Design review of a minibinder against an Ophiocordyceps Rieske domain-containing protein

The target is a Rieske domain-containing protein from Ophiocordyceps, and the sequence used may be just one domain of it.

Target sequence: MNSTNNYIEPTQQMTSRTDWFCVGKASTFENLASSNRSGTETTLAGQCKAFLIPQEGQEATECTGGSVHNQVIVFAYKGRIHAMDHSCPHSSYPLSRGTVFDIEDFGVVLSAGLTCAKHGWSFDLFSGRGDRGNYRLGLWDVDLRGDEGADKEVWVKRRKAP

Starting binder, 80 residues: MSAEERRRRILREFFRRVEELAASPEDAEKFKKRFMRLRERILETHEDDEEKEAALLKLSRNMLEAARKRKERKLLFGEN

Folding the sequences together gives this model.
């Protein structure tokens, strides 16, 4: 009998990866954003991709299910590619089921937000600040790599928490 | 002139004009503070210099019009 199996060890390993990794081509995400002929840009369903966060030295693997806690979602919105934790910081609900919208004042677009479908809490896509409670969206940095005019690679890195 | 210098010029012109157009120095200061906050958001959220500049010019124009309308309303209704 192995007595070390009598204690609960954290067997779920969250990756602490802090370097850049590639998640695909910019055109892939831009095409997803434009593929819905209904023209609505308010829902992410079918307009984003989720990736398992790889261990260091490994490539990202796209996923279509499983626990959202170790996943990053990537999508295009109005010409900009965004990346963030798949899990809502408030409820852990999949943010890929949420909606994206412009934040405006004086008729000028200032930013964009994402509303989680579970409880309707919203988060700023650029700052991560929530509209309620003391929760912050886990944002990822995005770097587009490649020659001017080429279909650039999308690289992402976990953003350091404030 | 660099893009950053052009953006700083937009800021200076907004400050100068809002002092002229606002109903009071207190109102002008409120518009200046709000312009600075919204400008910061634009600089963070817009990617290239042309987009930043276009957004800042639109913001300046719309906020100056708001300041002018507030002054005009006060003159018409005597709220000073």

The site on the target centers on the stretch from I103 to S111, where a loop bearing F106 and G107 joins strands carrying D105, V108, V109 and L110. Beside it lie R80, D124, F126, S127 and R129. The binder meets this surface mainly with its second and third helices.

All structures here are computed, and whether a change strengthens, weakens or preserves binding is likewise calculated, not measured. Each step makes replacements in the incumbent, the best design up to that point, and is compared with it. Replacements are always in the binder.

Step 1, I42V/M63L, is predicted to be deleterious. In helix 2, I42 rests against target L110, which the shorter valine only grazes. In helix 3, leucine keeps the methionine's contact with target F106. Binder R41 loses its salt bridge to target D124, and several nonpolar contacts shift. Looser packing may contribute, but the two replacements cannot be separated, and neither is kept.

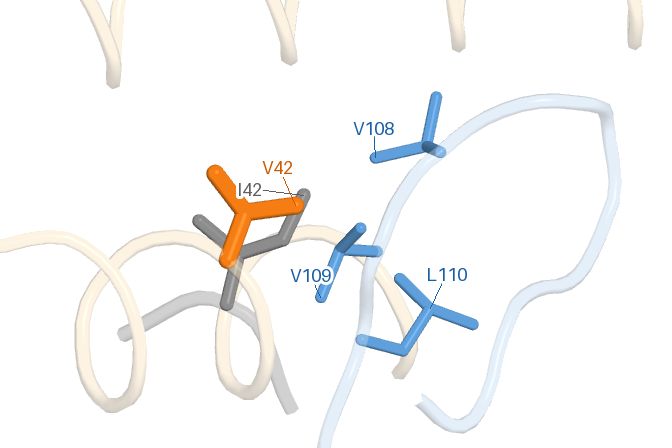
I42V beside target V108, V109 and L110, with the old side chain in gray, the new one in orange and target residues in blue. Here and below, any dashes link polar atoms that lie close in one sampled model; the description keeps to bonds found in a majority of the models.

Step 2 makes R41H in helix 2, and predicted affinity is lower. The arginine hydrogen-bonds to target S111 and pairs with target D124, whereas histidine merely brushes target L110. It is probably too short to engage this patch, and R41 stays.

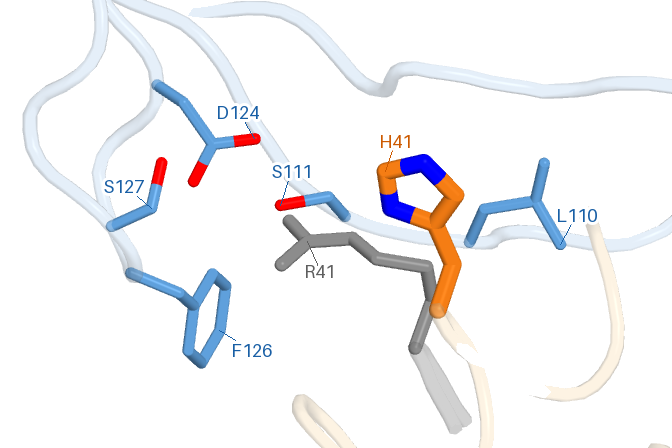
R41H with target L110, S111, D124, F126 and S127.

In step 3, T45M/L59F is predicted to destabilize the complex severely. Methionine at the end of helix 2 keeps the threonine's contacts with target R80, L110, S111 and F126, but has no hydroxyl to bond to the L110 backbone. Phenylalanine in helix 3 still meets target F106 but loses the leucine's contact with target V108. Either larger side chain could be a poor fit, and both are dropped.

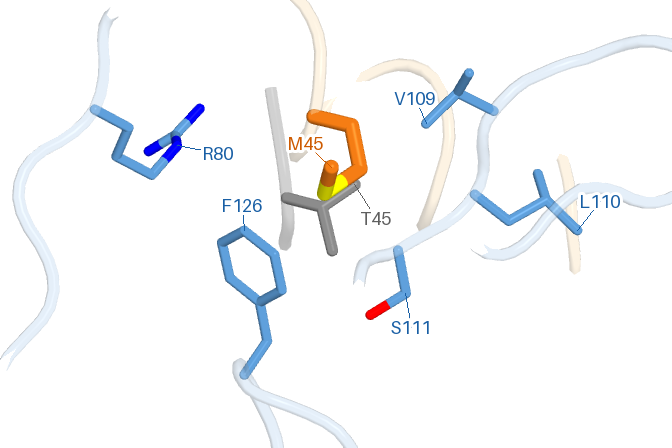
T45M with target R80, V109, L110, S111 and F126.

Step 4, L38I in helix 2, is predicted to be neutral. Isoleucine lies against target D105, F106 and L110 just as leucine does, and binder R41 picks up contact with L110. The two isomers appear to cover the same surface in this design, and the incumbent is unchanged.

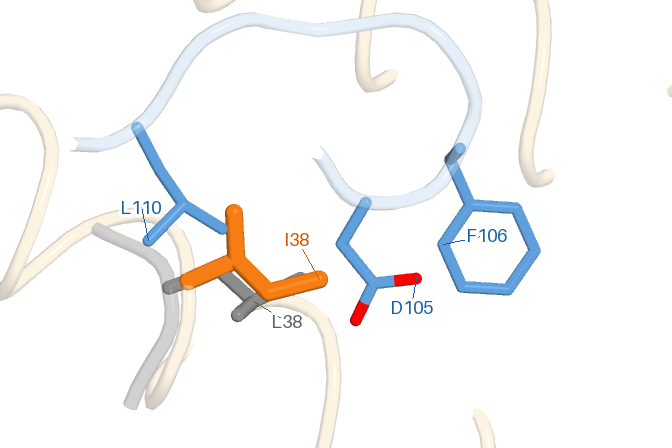
L38I with target D105, F106 and L110.

K58Y, in step 5, is expected to hurt badly. The helix 3 lysine lies along target V108 and donates a hydrogen bond to the backbone of target G107. The variant cannot be placed reliably on the target, so its contacts are unknown. A rigid ring may be unable to follow the loop as a flexible chain does. K58 is retained.

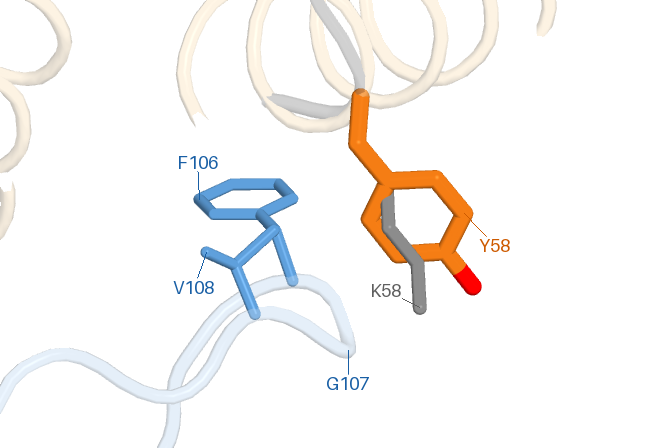
K58Y, laid onto the earlier design's pose, with target F106, G107 and V108.

Step 6, R41Y/T45A, is predicted to be beneficial. Tyrosine gives up the arginine's hydrogen bond and salt bridge and instead lies against the same target residues, S111 and D124. Alanine loses the threonine's hydrogen bonds to target R80 and L110 but stays in contact with S111 and F126. A broad ring and a small neighbor one helical turn away may fit together better than the polar pair, whose bonds must compete with water. The credit belongs to the pair, and this design becomes the incumbent.

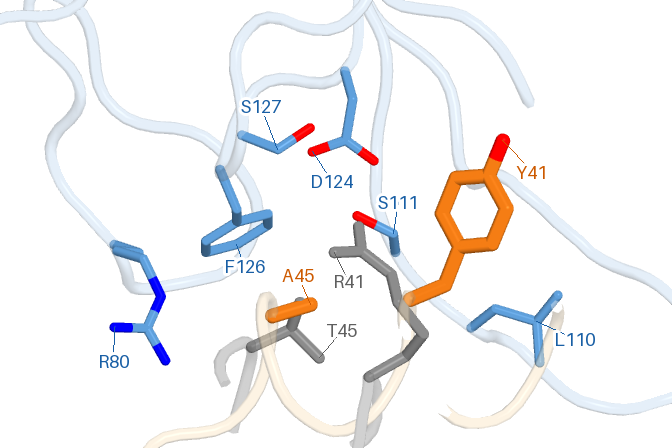
R41Y/T45A with target R80, L110, S111, D124, F126 and S127.

Step 7 introduces R34K in helix 2, which is predicted to be tolerated. Lysine preserves both the salt bridge to target D105 and the contact with target F106. A long chain with a positive tip seems sufficient, but brings no gain, so R34 remains.

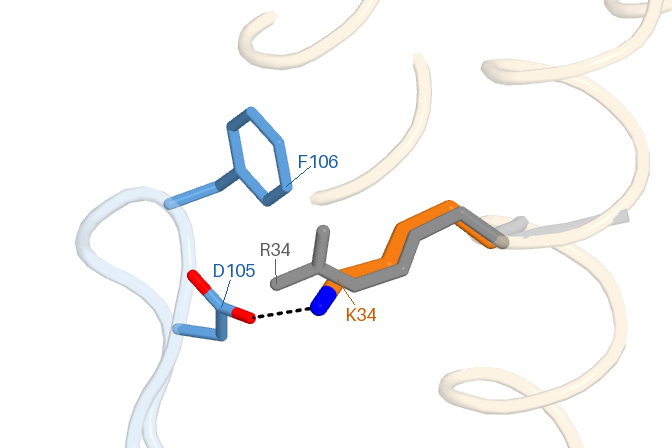
R34K with target D105 and F106.

Step 8 makes L38I in the present incumbent, and predicted affinity is far lower. Leucine touches target D105, F106 and L110, while the isoleucine variant has no dependable binding geometry. The same replacement is neutral in step 4, so its effect depends on the background. Branching close to the backbone may be harder to accommodate with Y41 one turn away, though no contacts are available to confirm this. L38 stays.

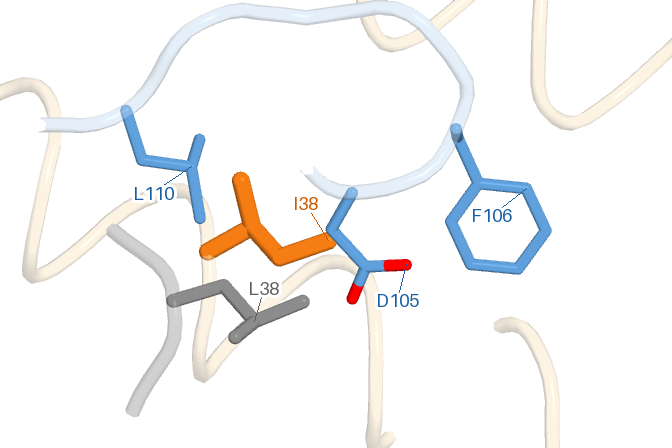
L38I with target D105, F106 and L110.

In step 9, L38I/A45S is predicted to be highly damaging. Again no trustworthy arrangement emerges to compare with the incumbent, where L38 meets target D105, F106 and L110 and A45 meets target S111 and F126. L38I alone is enough for such a result, so all that can be said of serine is that it provides no rescue. Both are discarded.

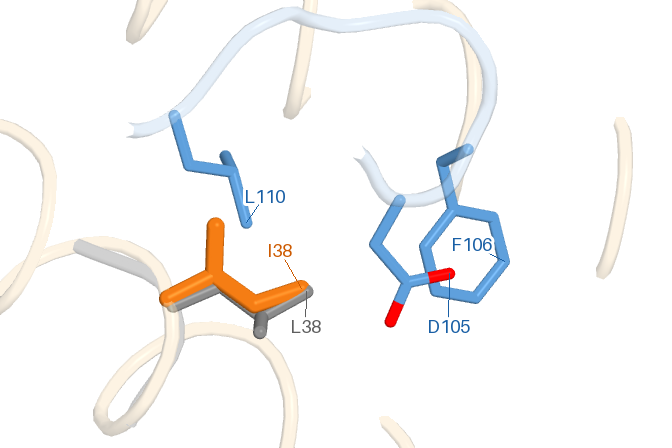
L38I, laid onto the earlier design's pose, with target D105, F106 and L110.

Step 10, A66R in helix 3, is predicted to leave binding essentially unchanged. Both residues touch target F106, and the arginine finds no new partner. Its charged end can presumably point into solvent. The incumbent keeps A66.

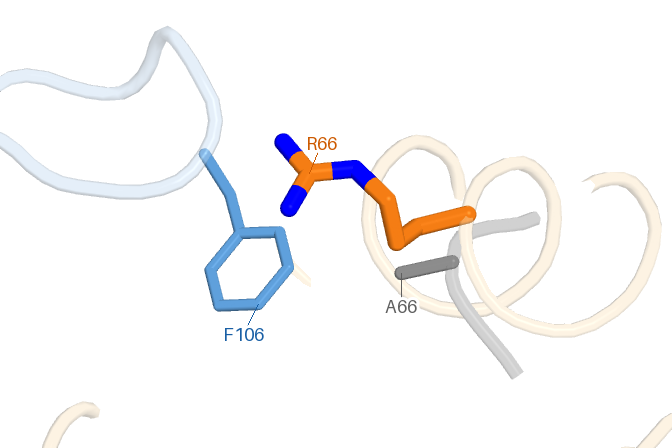
A66R with target F106.

Step 11 makes H46W, which is expected to hurt. The histidine, in the loop after helix 2, only skims target V109 and L110. Tryptophan adds a hydrogen bond to the L110 backbone, so the contacts do not explain the loss. Its bulk may be awkward in this loop, and it is not adopted.

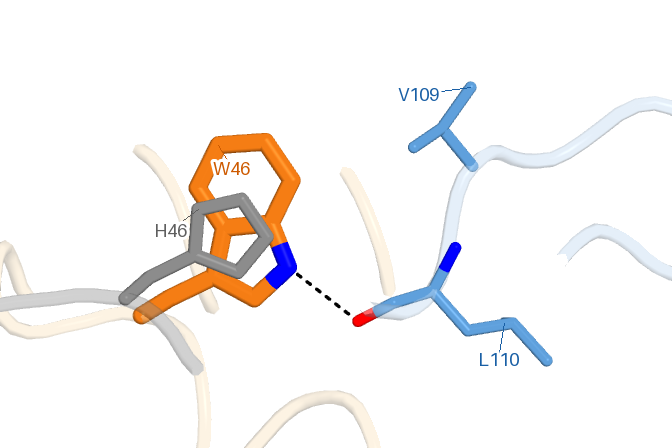
H46W with target V109 and L110.

Step 12 makes H46R, which is expected to help. Where histidine hardly reaches the target, arginine hydrogen-bonds to the backbone of both V109 and L110, and binder F31 comes into contact with target F106. A flexible chain tipped with several donors plausibly reaches the strand's carbonyls more easily than either ring can. The design carrying R41Y/T45A/H46R is now the incumbent.

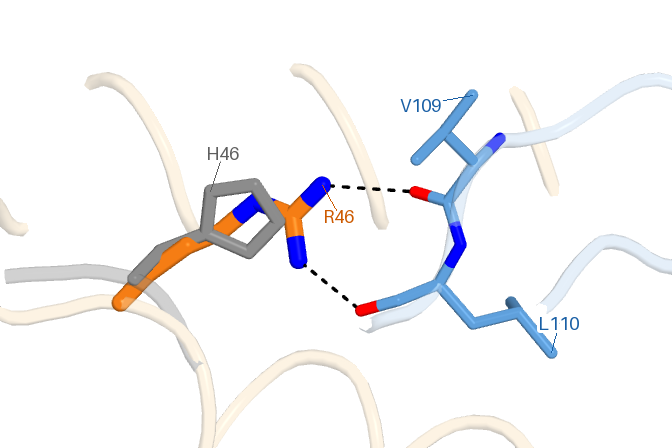
H46R with target V109 and L110.

R34K/E44A, in step 13, is predicted to be neutral. Lysine again maintains the contacts with target D105 and F106. In helix 2, E44 forms a salt bridge with target R129, which alanine gives up for a faint touch on target F126 and S127. That bridge therefore appears to contribute little, perhaps because it lies at the edge of the site. The incumbent stands.

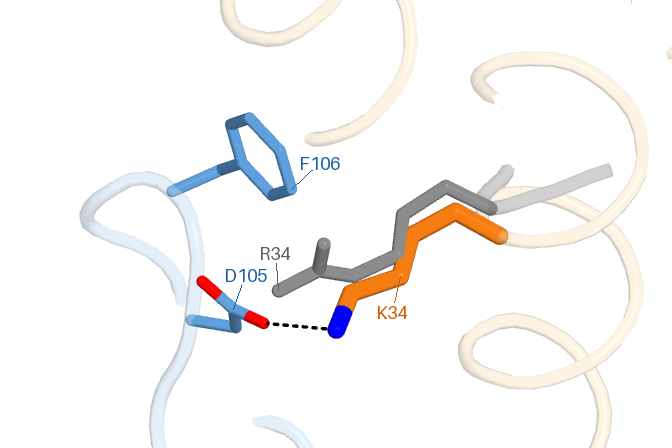
R34K with target D105 and F106.

Step 14, R34N/M63W, is predicted to be strongly deleterious. The short, uncharged asparagine loses the arginine's hold on target D105 and F106 and has no stable partner. Tryptophan still touches F106, but binder F31 loses that ring and binder L59 loses target V108. The missing salt bridge, crowding around F106, or both could be responsible. Neither replacement is carried forward.

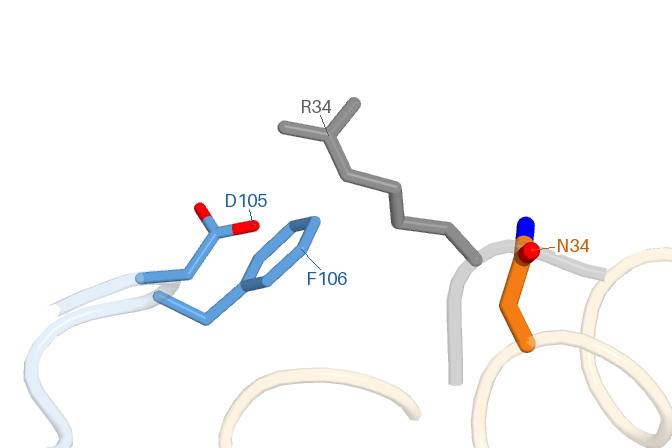
R34N with target D105 and F106.

Step 15, Y41R/A45T, restores two starting residues and is predicted to destabilize the complex greatly. Arginine recovers its bonds to target S111 and D124 but lacks the tyrosine's contact with target I103. Threonine touches only target F126, without its original hydrogen bonds. Binder R46 also loses its bond to the L110 backbone, and the binder's F31 and E44 lose target F106 and R129, although its I42 gains V108. This suggests that Y41 and A45 together seat the helix in a way that suits R46, and both stay.

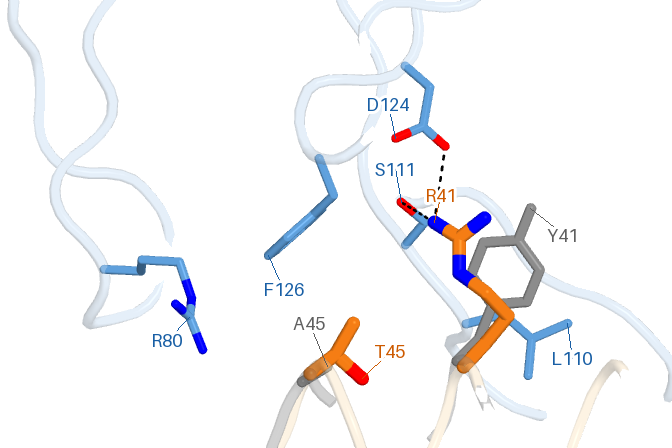
Y41R/A45T, with the old binder laid onto the new pose, beside target R80, L110, S111, D124 and F126.

In step 16, L38Q is predicted to be tolerated. Glutamine loses the leucine's contact with target F106, keeps those with D105 and L110, and adds a hydrogen bond to D105, apparently an even trade. Like leucine, it has no branch next to the backbone, which may be why it is accepted alongside Y41 when isoleucine is not. L38 is retained.

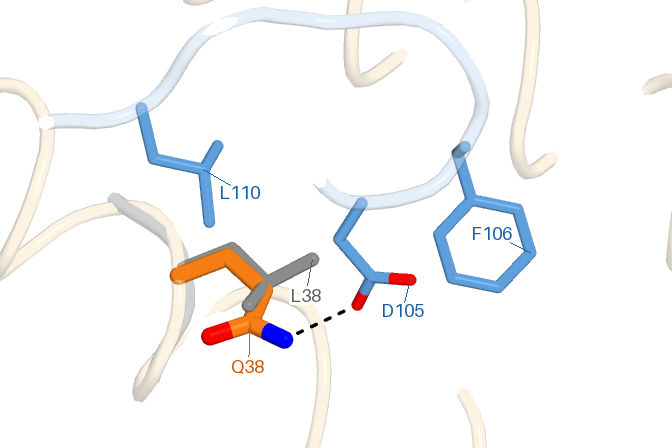
L38Q with target D105, F106 and L110.

Step 17 makes R46E/K58Y, and predicted affinity is much lower. In the incumbent, R46 bonds to the backbone of target V109 and L110, and K58 lies against target V108. The variant's placement is too uncertain to interpret. Glutamate cannot donate hydrogen bonds to carbonyls, but K58Y alone has a similar effect in step 5, so the cost of R46E is unknown. Both are rejected.

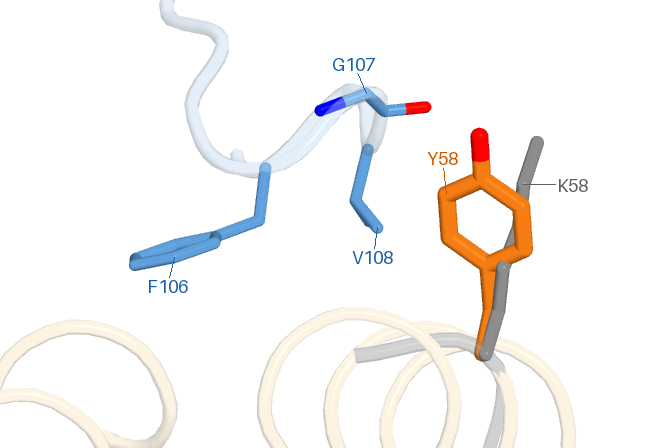
K58Y, laid onto the earlier design's pose, with target F106, G107 and V108.

Step 18, Y41F, is predicted to be neutral. Phenylalanine keeps the tyrosine's contacts with target I103, L110 and S111 and loses the one with D124, while binder E44 gains contact with target S127. The six-membered ring thus seems to matter more than the hydroxyl. The incumbent keeps Y41.

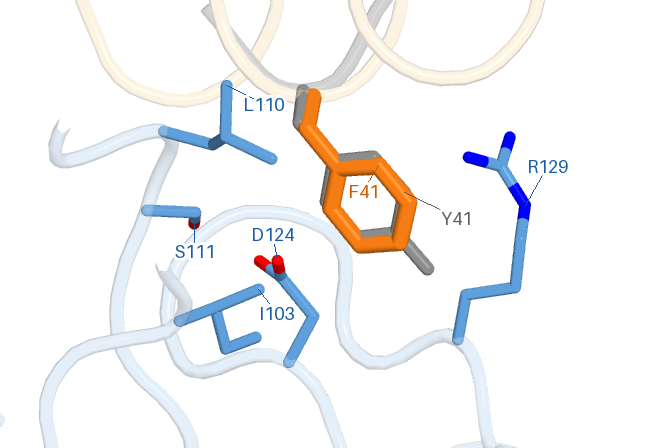
Y41F with target I103, L110, S111, D124 and R129.

The best design overall is the one from step 12, which differs from the start by R41Y/T45A/H46R. Its predicted binding is far better than that of the starting design, and its interface is modelled with confidence.

Final binder: MSAEERRRRILREFFRRVEELAASPEDAEKFKKRFMRLREYILEAREDDEEKEAALLKLSRNMLEAARKRKERKLLFGEN

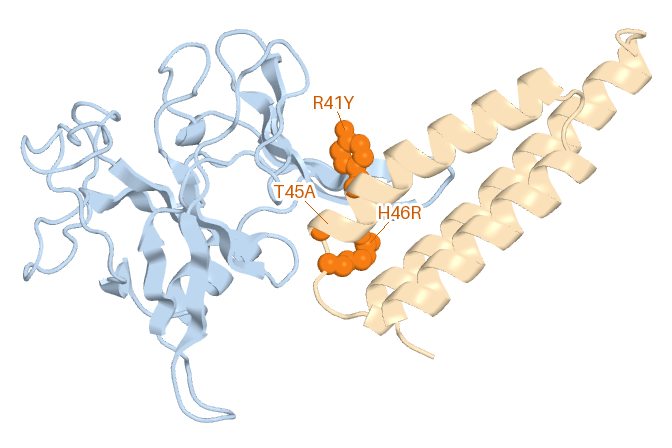
The whole final complex, with the target in pale blue, the binder in pale orange and the side chains that differ from the start as orange spheres.

The predictions favor a binder that surrounds target F106 and covers target L110. Binder F31, R34, L38, L59, N62, M63 and A66 enclose F106, with N62 also bonding to its backbone, while L38, Y41 and I42 cover L110, and K58 and L59 meet V108. They favor tyrosine or phenylalanine at binder position 41, paired with alanine at 45 against target S111 and F126, and arginine at 46 to bond with the backbone of target V109 and L110. Position 34 takes arginine or lysine opposite target D105, and position 38 takes leucine or glutamine. Positions 44 and 66 appear more permissive.

The predictions argue against histidine at 41, tryptophan at 46, tyrosine at 58, isoleucine at 38 once Y41 and A45 are present, and a return to R41 with T45. I42V/M63L, T45M/L59F and R34N/M63W are disfavored as pairs, with the individual effects unresolved. Overall, the computed results favor close fit and hydrogen bonds to the target's strand backbone over salt bridges to target D124 or R129.